The target is the CATRA-Associated Small Protein domain-containing protein from Amycolatopsis.

Target sequence: MTVLDPATTADALDVLAEIPLWTLAPAQWDAVTRDLGVLTDAVRYKETGDARAAVDRLLLAEPSRVTPIGAEPAVPAPPPVRERIALLVHALLGDGGDRRATGTR

Starting minibinder: DNIYERIIESIIEKRLKELGIDYLMMIIRAYEKKDYIEYRASVFAKEGDDIIIYLFYFTVDKKTGELKYEGVITIN

In silico complex, binder last:
Amino acid sequence: MTVLDPATTADALDVLAEIPLWTLAPAQWDAVTRDLGVLTDAVRYKETGDARAAVDRLLLAEPSRVTPIGAEPAVPAPPPVRERIALLVHALLGDGGDRRATGTR
Amino acid sequence: DNIYERIIESIIEKRLKELGIDYLMMIIRAYEKKDYIEYRASVFAKEGDDIIIYLFYFTVDKKTGELKYEGVITIN
Repeated sequence: MTVLDPATTADALDVLAEIPLWTLAPAQWDAVTRDLGVLTDAVRYKETGDARAAVDRLLLAEPSRVTPIGAEPAVPAPPPVRERIALLVHALLGDGGDRRATGTR
Repeated sequence: DNIYERIIESIIEKRLKELGIDYLMMIIRAYEKKDYIEYRASVFAKEGDDIIIYLFYFTVDKKTGELKYEGVITIN
């Protein structure tokens, strides 16, 4: 019996909503891609622990809101990342939950 | 429940209603900074077969309590 808890679902949706706005170096996108894959499998097989861990790693991957002049070249989310996010959002919203989630980070 | 989150929800719902947009989920997070609190609201709206994500930004001045709407970004 493996159903994602509402808190993990909300945190997943929250980070998935923001990843398309991130700019990251290519190696950082590789790590994000790996964690999105873990999340995809966890959602498919209803593995709550794996989903929670993947969401936590994605939350920690958030870049600074400001990119300093001279920083390493960062690029927007690659198309495969955007496609994976769309699939995950559809899957997570089909599982239902509260219409509102709140909290302080 | 936080009073600012209720106000933010109300503001967002009014703006979406004026545009004829129904939403499936709204997630409001607070990020505390030194002099202000930043609120980010992720809104998941069904438009046809697609889900469109709206990211709303607000700030609250810690000294005055002034709530300021900072803007919205649309993710397709």

All structures and binding changes described here were predicted by computer, not measured in the lab.

The first step assessed I27Q+F44H, which was predicted to bind far less strongly than the starting design, so that design remained the incumbent. On the binder's first strand, I27 had rested against target A10, L13 and D14, while F44 on the second met target L13, A17, V89 and L93. The variant could not be placed reliably. Polar side chains probably suited this largely hydrophobic patch poorly.

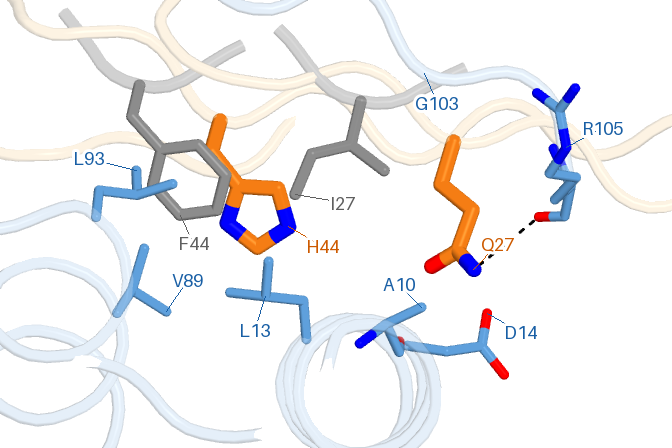
I27Q+F44H near target A10, L13, D14, V89 and L93, with old side chains gray, new ones orange and target residues blue. These views use one predicted model apiece and draw its polar contacts as dashes; the text counts only contacts that most of the models share.

In the Y23R+F44L variant, the predicted interaction was greatly weakened. The binder's loop residue Y23 had lain against target R99 with a backbone hydrogen bond, whereas arginine found no lasting partner. The smaller L44 kept target A17 and V89 but lost L13 and L93, and the binder docked differently. Hydrophobicity alone may not have been enough at position 44.

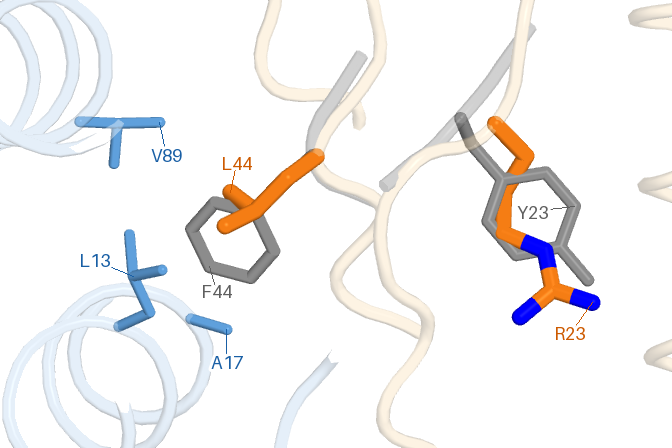
Y23R+F44L near target L13, A17 and V89, with the old binder overlaid on the new pose.

As a result of I28Y+A30L, predicted affinity was lost. On the first strand, Y28 leaned on target T102 and L30 reached target T104, but the backbone hydrogen bond from position 28 to target G103 disappeared. Binder Y31 and R40 gained contacts with target E18, while R40 lost its salt bridge to target E62. The added packing apparently did not make up for disturbed strand pairing.

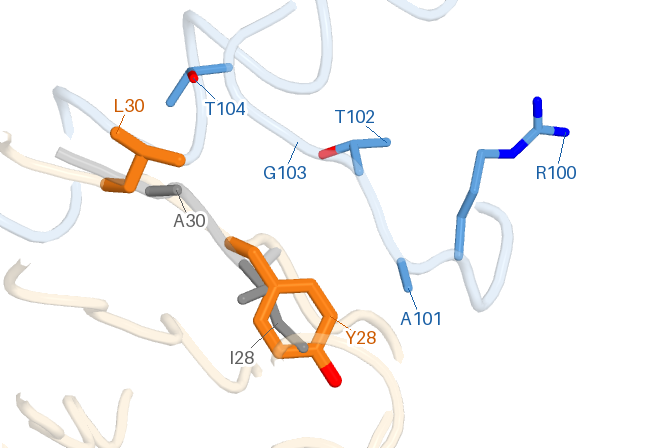
I28Y+A30L beside target T102, G103 and T104.

The D1M+L55I variant was predicted to bind more strongly and became the incumbent. At the binder's N-terminus, methionine brushed target T102, which aspartate had not engaged. On the third strand, L55 had packed against target A17, E18 and L21, whereas isoleucine only grazed A17 and L21. The salt bridge from binder R40 to target E62 also dropped out, so the contacts offered little explanation for the gain.

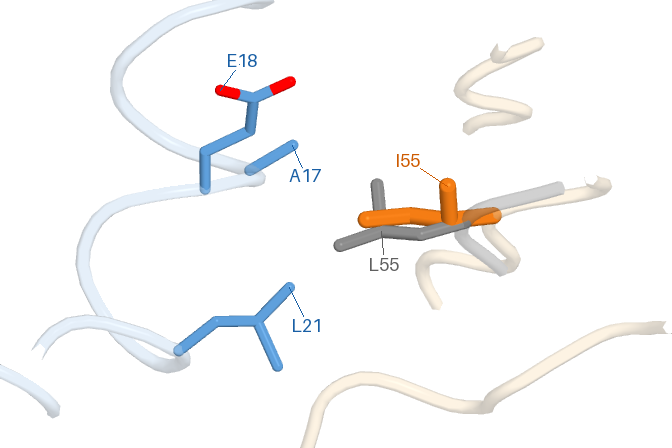
L55I beside target A17, E18 and L21.

With E5H+E9K+L24A, the modelled interaction was weakened. In the binder's helix, E5 had touched target T102 and E9 had formed a salt bridge with target R100, and neither replacement kept hold. On the first strand, alanine scarcely reached target L93, which leucine had covered. Either reversing a charge opposite arginine or trimming a hydrophobic contact could have been costly.

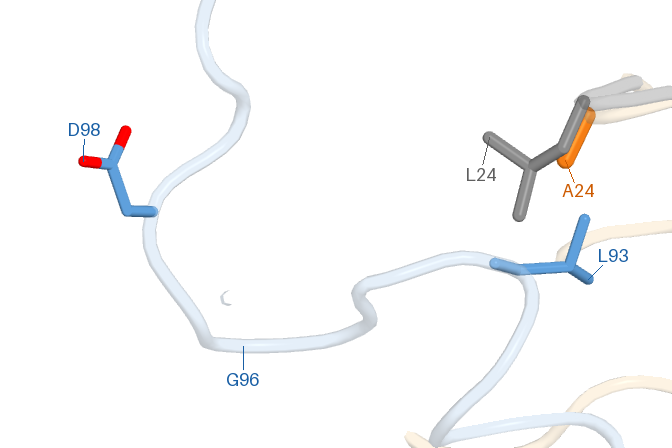
L24A near target L93, G96 and D98.

Through I7R+A30G, predicted affinity was gained, and both mutations joined the incumbent. Position 7, in the binder's helix, made no lasting target contact as either residue. In the previous incumbent, A30 had formed backbone hydrogen bonds with target G103 and R105, which glycine did not retain in this model. The contacts therefore did not explain the improvement.

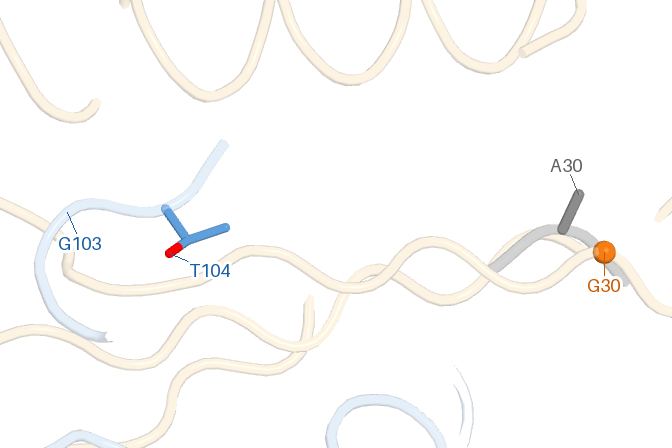
A30G beside target G103 and T104.

The I27V+E32Q variant was expected to bind about as strongly as the incumbent and was not kept. Valine, a methyl group shorter than isoleucine, held target A10 and D14 but let go of L13. Binder M25 picked up target A10, and binder R40 regained target E62, perhaps in compensation. Position 32 stayed out of contact.

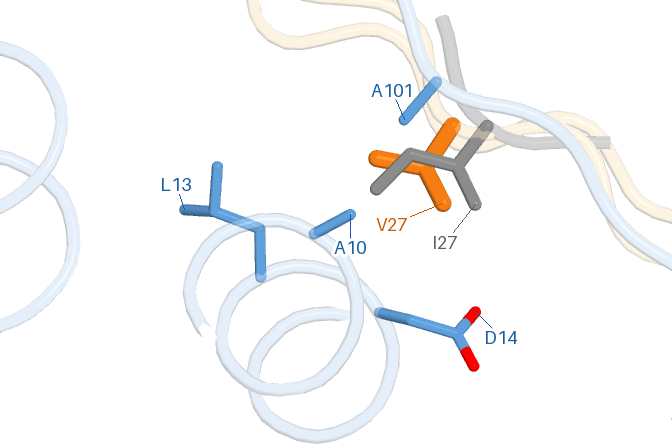
I27V near target A10, L13 and D14.

In the I27V+T74R+I75V variant, the predicted interaction was strengthened, and all three mutations were carried forward. V27 again gave up target L13. Position 74, on the fourth strand, engaged the target in neither form, and V75, in the binder's tail, sat against target P20 and L21 as isoleucine had. Since I27V had brought no gain alongside E32Q, the other mutations may have mattered more, though no new contact showed how.

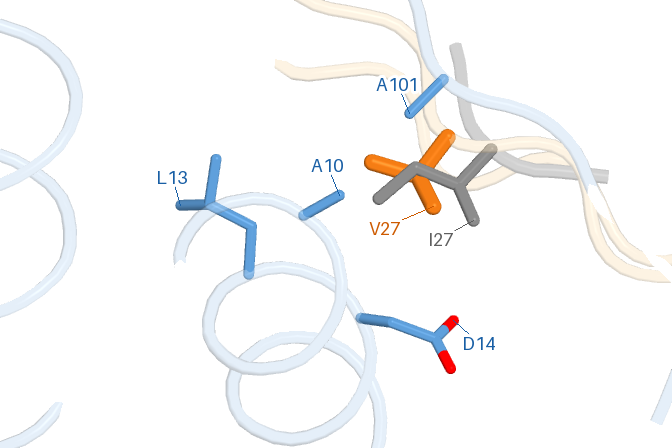
I27V beside target A10, L13, D14 and A101.

As a result of L24D+I51H, predicted affinity fell. D24 formed a backbone hydrogen bond with target R99, but abandoned target L93 and brought its negative charge close to target D98. On the third strand, H51 kept target V89 and L93 but lost H90, which instead took a backbone hydrogen bond from binder D49. Charge repulsion and poorer hydrophobic cover plausibly outweighed the new bonds.

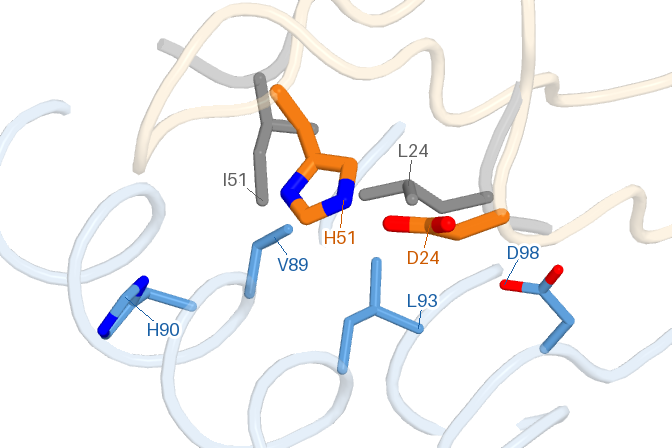
L24D+I51H near target V89, H90, L93 and D98.

The M26L+V27I variant was predicted to bind about as strongly as the incumbent, which stayed in place. L26 made a backbone hydrogen bond with target A101, which methionine had only skimmed, and I27 recovered target L13. These additions brought no clear benefit, suggesting again that position 27 accepted either β-branched hydrophobic residue.

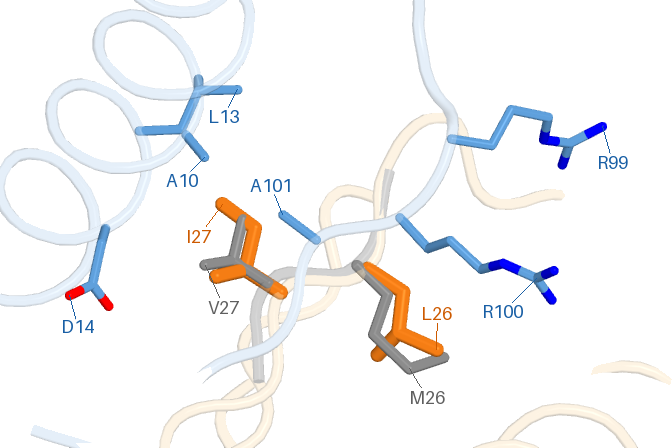
M26L+V27I near target A10, L13, D14 and A101.

With I73T+V75I, the computed interaction was weakened. On the binder's fourth strand, I73 had packed against target L21, and the smaller, more polar threonine hardly reached it. I75 met target P20 and L21 just as valine had. Thinner cover over L21 was a plausible cause, although the mutations were not tested apart.

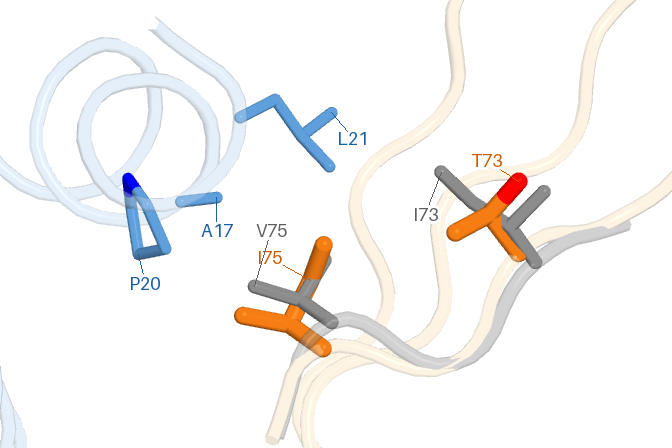
I73T+V75I beside target A17, P20 and L21.

Predicted affinity also declined with L19E+V75I. Position 19, in the binder's helix, had no regular target partner before or after, and I75 again kept target P20 and L21, so the contacts left the loss unexplained. Glutamate might have unsettled the binder's own fold. Alternatively, valine may simply have fitted position 75 better, since V75I featured in both this loss and the previous one.

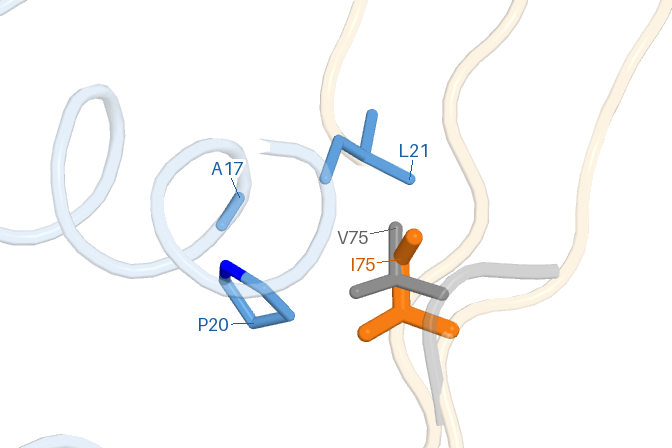
V75I near target A17, P20 and L21.

The I28L+Y31W+S42L variant was predicted to bind far less strongly than the incumbent. Binder I28 had paired its backbone with target G103, Y31 had grazed target D14, and S42, on the second strand, had lain lightly against target D14 and A17. No dependable binding arrangement emerged. Larger side chains may have crowded D14, or leucine, which favors strands less than isoleucine, may have loosened the pairing.

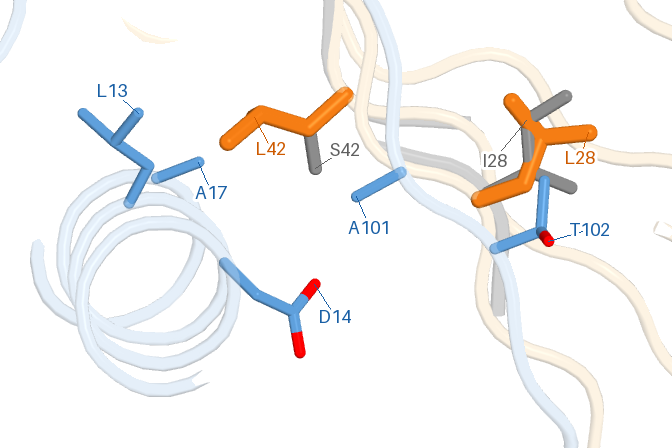
I28L+S42L near target L13, D14, A17, A101 and T102, with the variant overlaid on the earlier pose.

In the R40S+F44N variant, the predicted interaction was severely weakened. R40, on the second strand, had formed salt bridges with target E18 and E62, which serine could not supply. Asparagine replaced the aromatic ring that had spanned target L13, A17, V89 and L93. The model found no convincing placement, probably because charge pairing and hydrophobic packing were removed together.

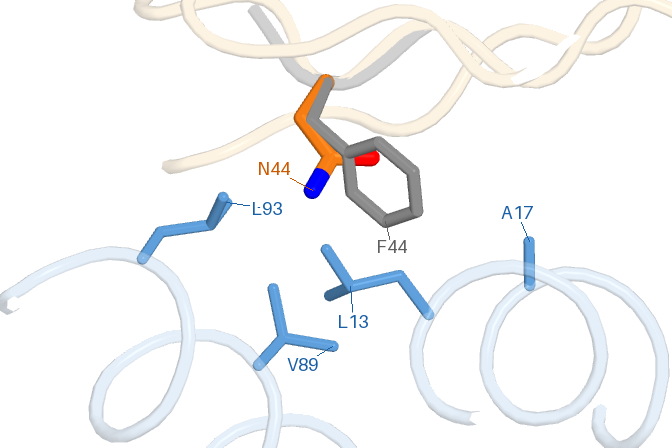
F44N near target L13, A17, V89 and L93, with the variant overlaid on the earlier pose.

As a result of E5D+E38S, predicted affinity was neither clearly gained nor lost, and the incumbent was retained. Shortening the helix residue E5 removed only a glancing touch on target T104, while position 38, on the second strand, remained clear of the target. Both sites seemed peripheral to binding.

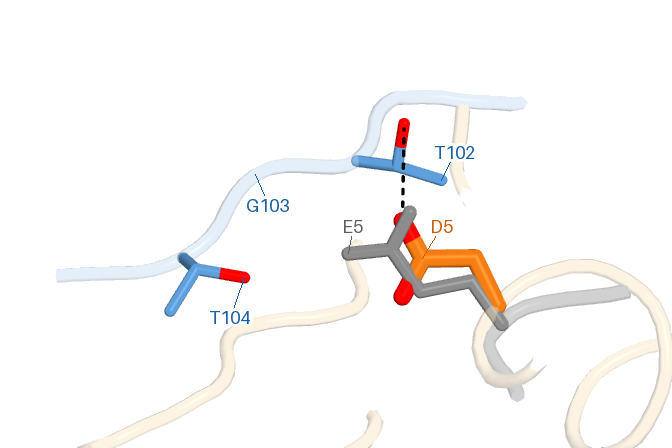
E5D near target T102, G103 and T104.

The M25E+M26F variant was expected to bind much less strongly. On the first strand, M25 had bridged target L13 and L93, but glutamate kept only L93, and F26 lost the faint contact with target A101. The binder shifted, its V27 reaching target L13 and its R29 leaving target R105. A carboxylate beside these leucines was probably unfavorable, because it would shed water without gaining a charged partner.

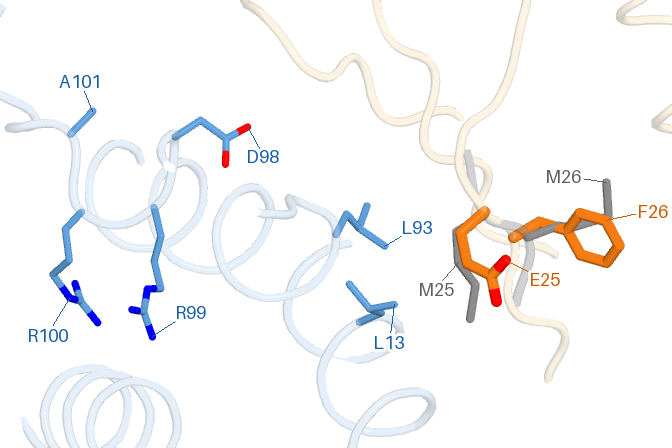
M25E+M26F near target L13, L93 and A101.

With E5S+I51Y, the modelled interaction was sharply weakened. S5 still brushed target T104, and Y51 met target V89, H90 and L93 as isoleucine had. Binder Y23, M25 and S42 even gained contacts with target R100, A101 and D14, respectively. The contacts did not account for the drop, though together with I51H it suggested that rings fitted position 51 less well than a compact aliphatic side chain.

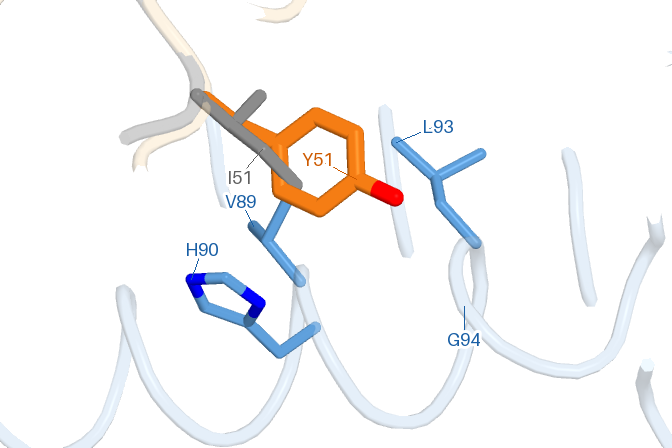
I51Y beside target V89, H90 and L93.

Through Y23N+L24F+G30A, much predicted affinity was lost. Position 23 was out of contact both before and after. F24 left target L93 and merely skimmed R99 and R100, while binder K46 came against L93. In this incumbent, G30 had a backbone hydrogen bond to target R105, which alanine reduced to a light touch. Either loss along the first strand could have contributed.

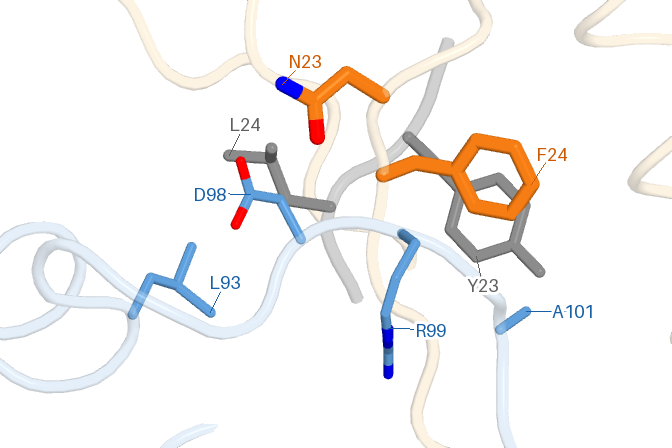
Y23N+L24F near target L93, D98, R99 and A101.

The M1L+E5T+L24F variant was predicted to bind far less strongly than the incumbent. L1 lost methionine's contact with target T102, and T5 only grazed target T102 and T104. Here F24 packed against target V89 and L93 and paired its backbone with R100, but the binder shifted. Its M25 traded target L13 and L93 for A17 and V89, and its V27 traded target D14 for A17. The larger ring may have displaced the strand from a better seat.

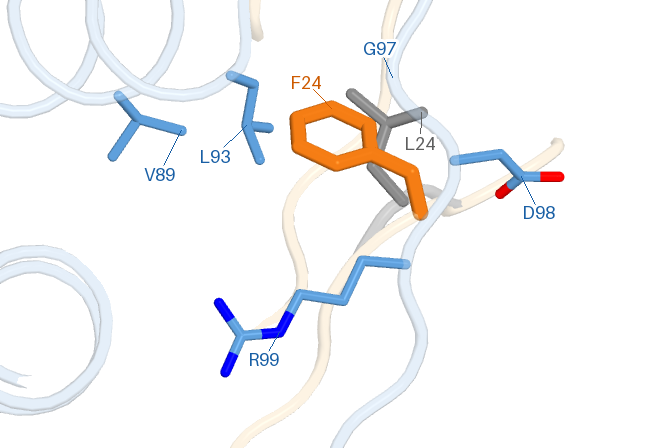
L24F near target V89, L93, D98 and R99, with the old binder overlaid on the new pose.

The best design was therefore the incumbent from the eighth step, carrying D1M+I7R+I27V+A30G+L55I+T74R+I75V. It was predicted to bind far more strongly than the starting design, with a confidently modelled interface.

Final minibinder: MNIYERRIESIIEKRLKELGIDYLMMVIRGYEKKDYIEYRASVFAKEGDDIIIYIFYFTVDKKTGELKYEGVIRVN

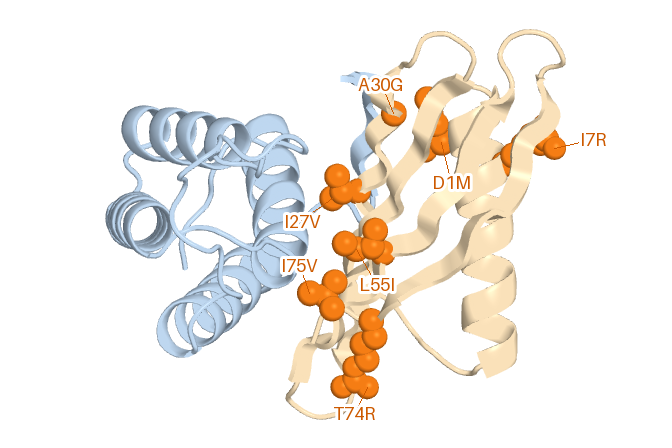
The final complex, with the target pale blue, the binder pale orange and side chains that differ from the start shown as orange spheres.

Against this target, the predictions favored a hydrophobic sheet face. Its center was the aromatic F44, over target L13, A17, V89 and L93, supported by L24 and M25 at L93 and a compact I51 at V89, H90 and L93. Position 27 took valine or isoleucine beside target A10 and D14. Binder I53 and I55 covered target A17, while I73 and V75 covered the edge at target P20 and L21.

Around this face, the favored design placed R29 opposite target D11 and R40 opposite target E18 and E62, matching positive charges to acidic residues. The backbones of binder I28 and G30 paired with target G103 and R105, and M1 rested on target T102.

The predictions disfavored variants with polar or charged residues in the hydrophobic face, a smaller side chain at 44, rings at 24 or 51, or added bulk at 28, 30 and 42. Because every step combined mutations, these preferences remained inferences, and extra contacts alone were a poor guide to predicted affinity.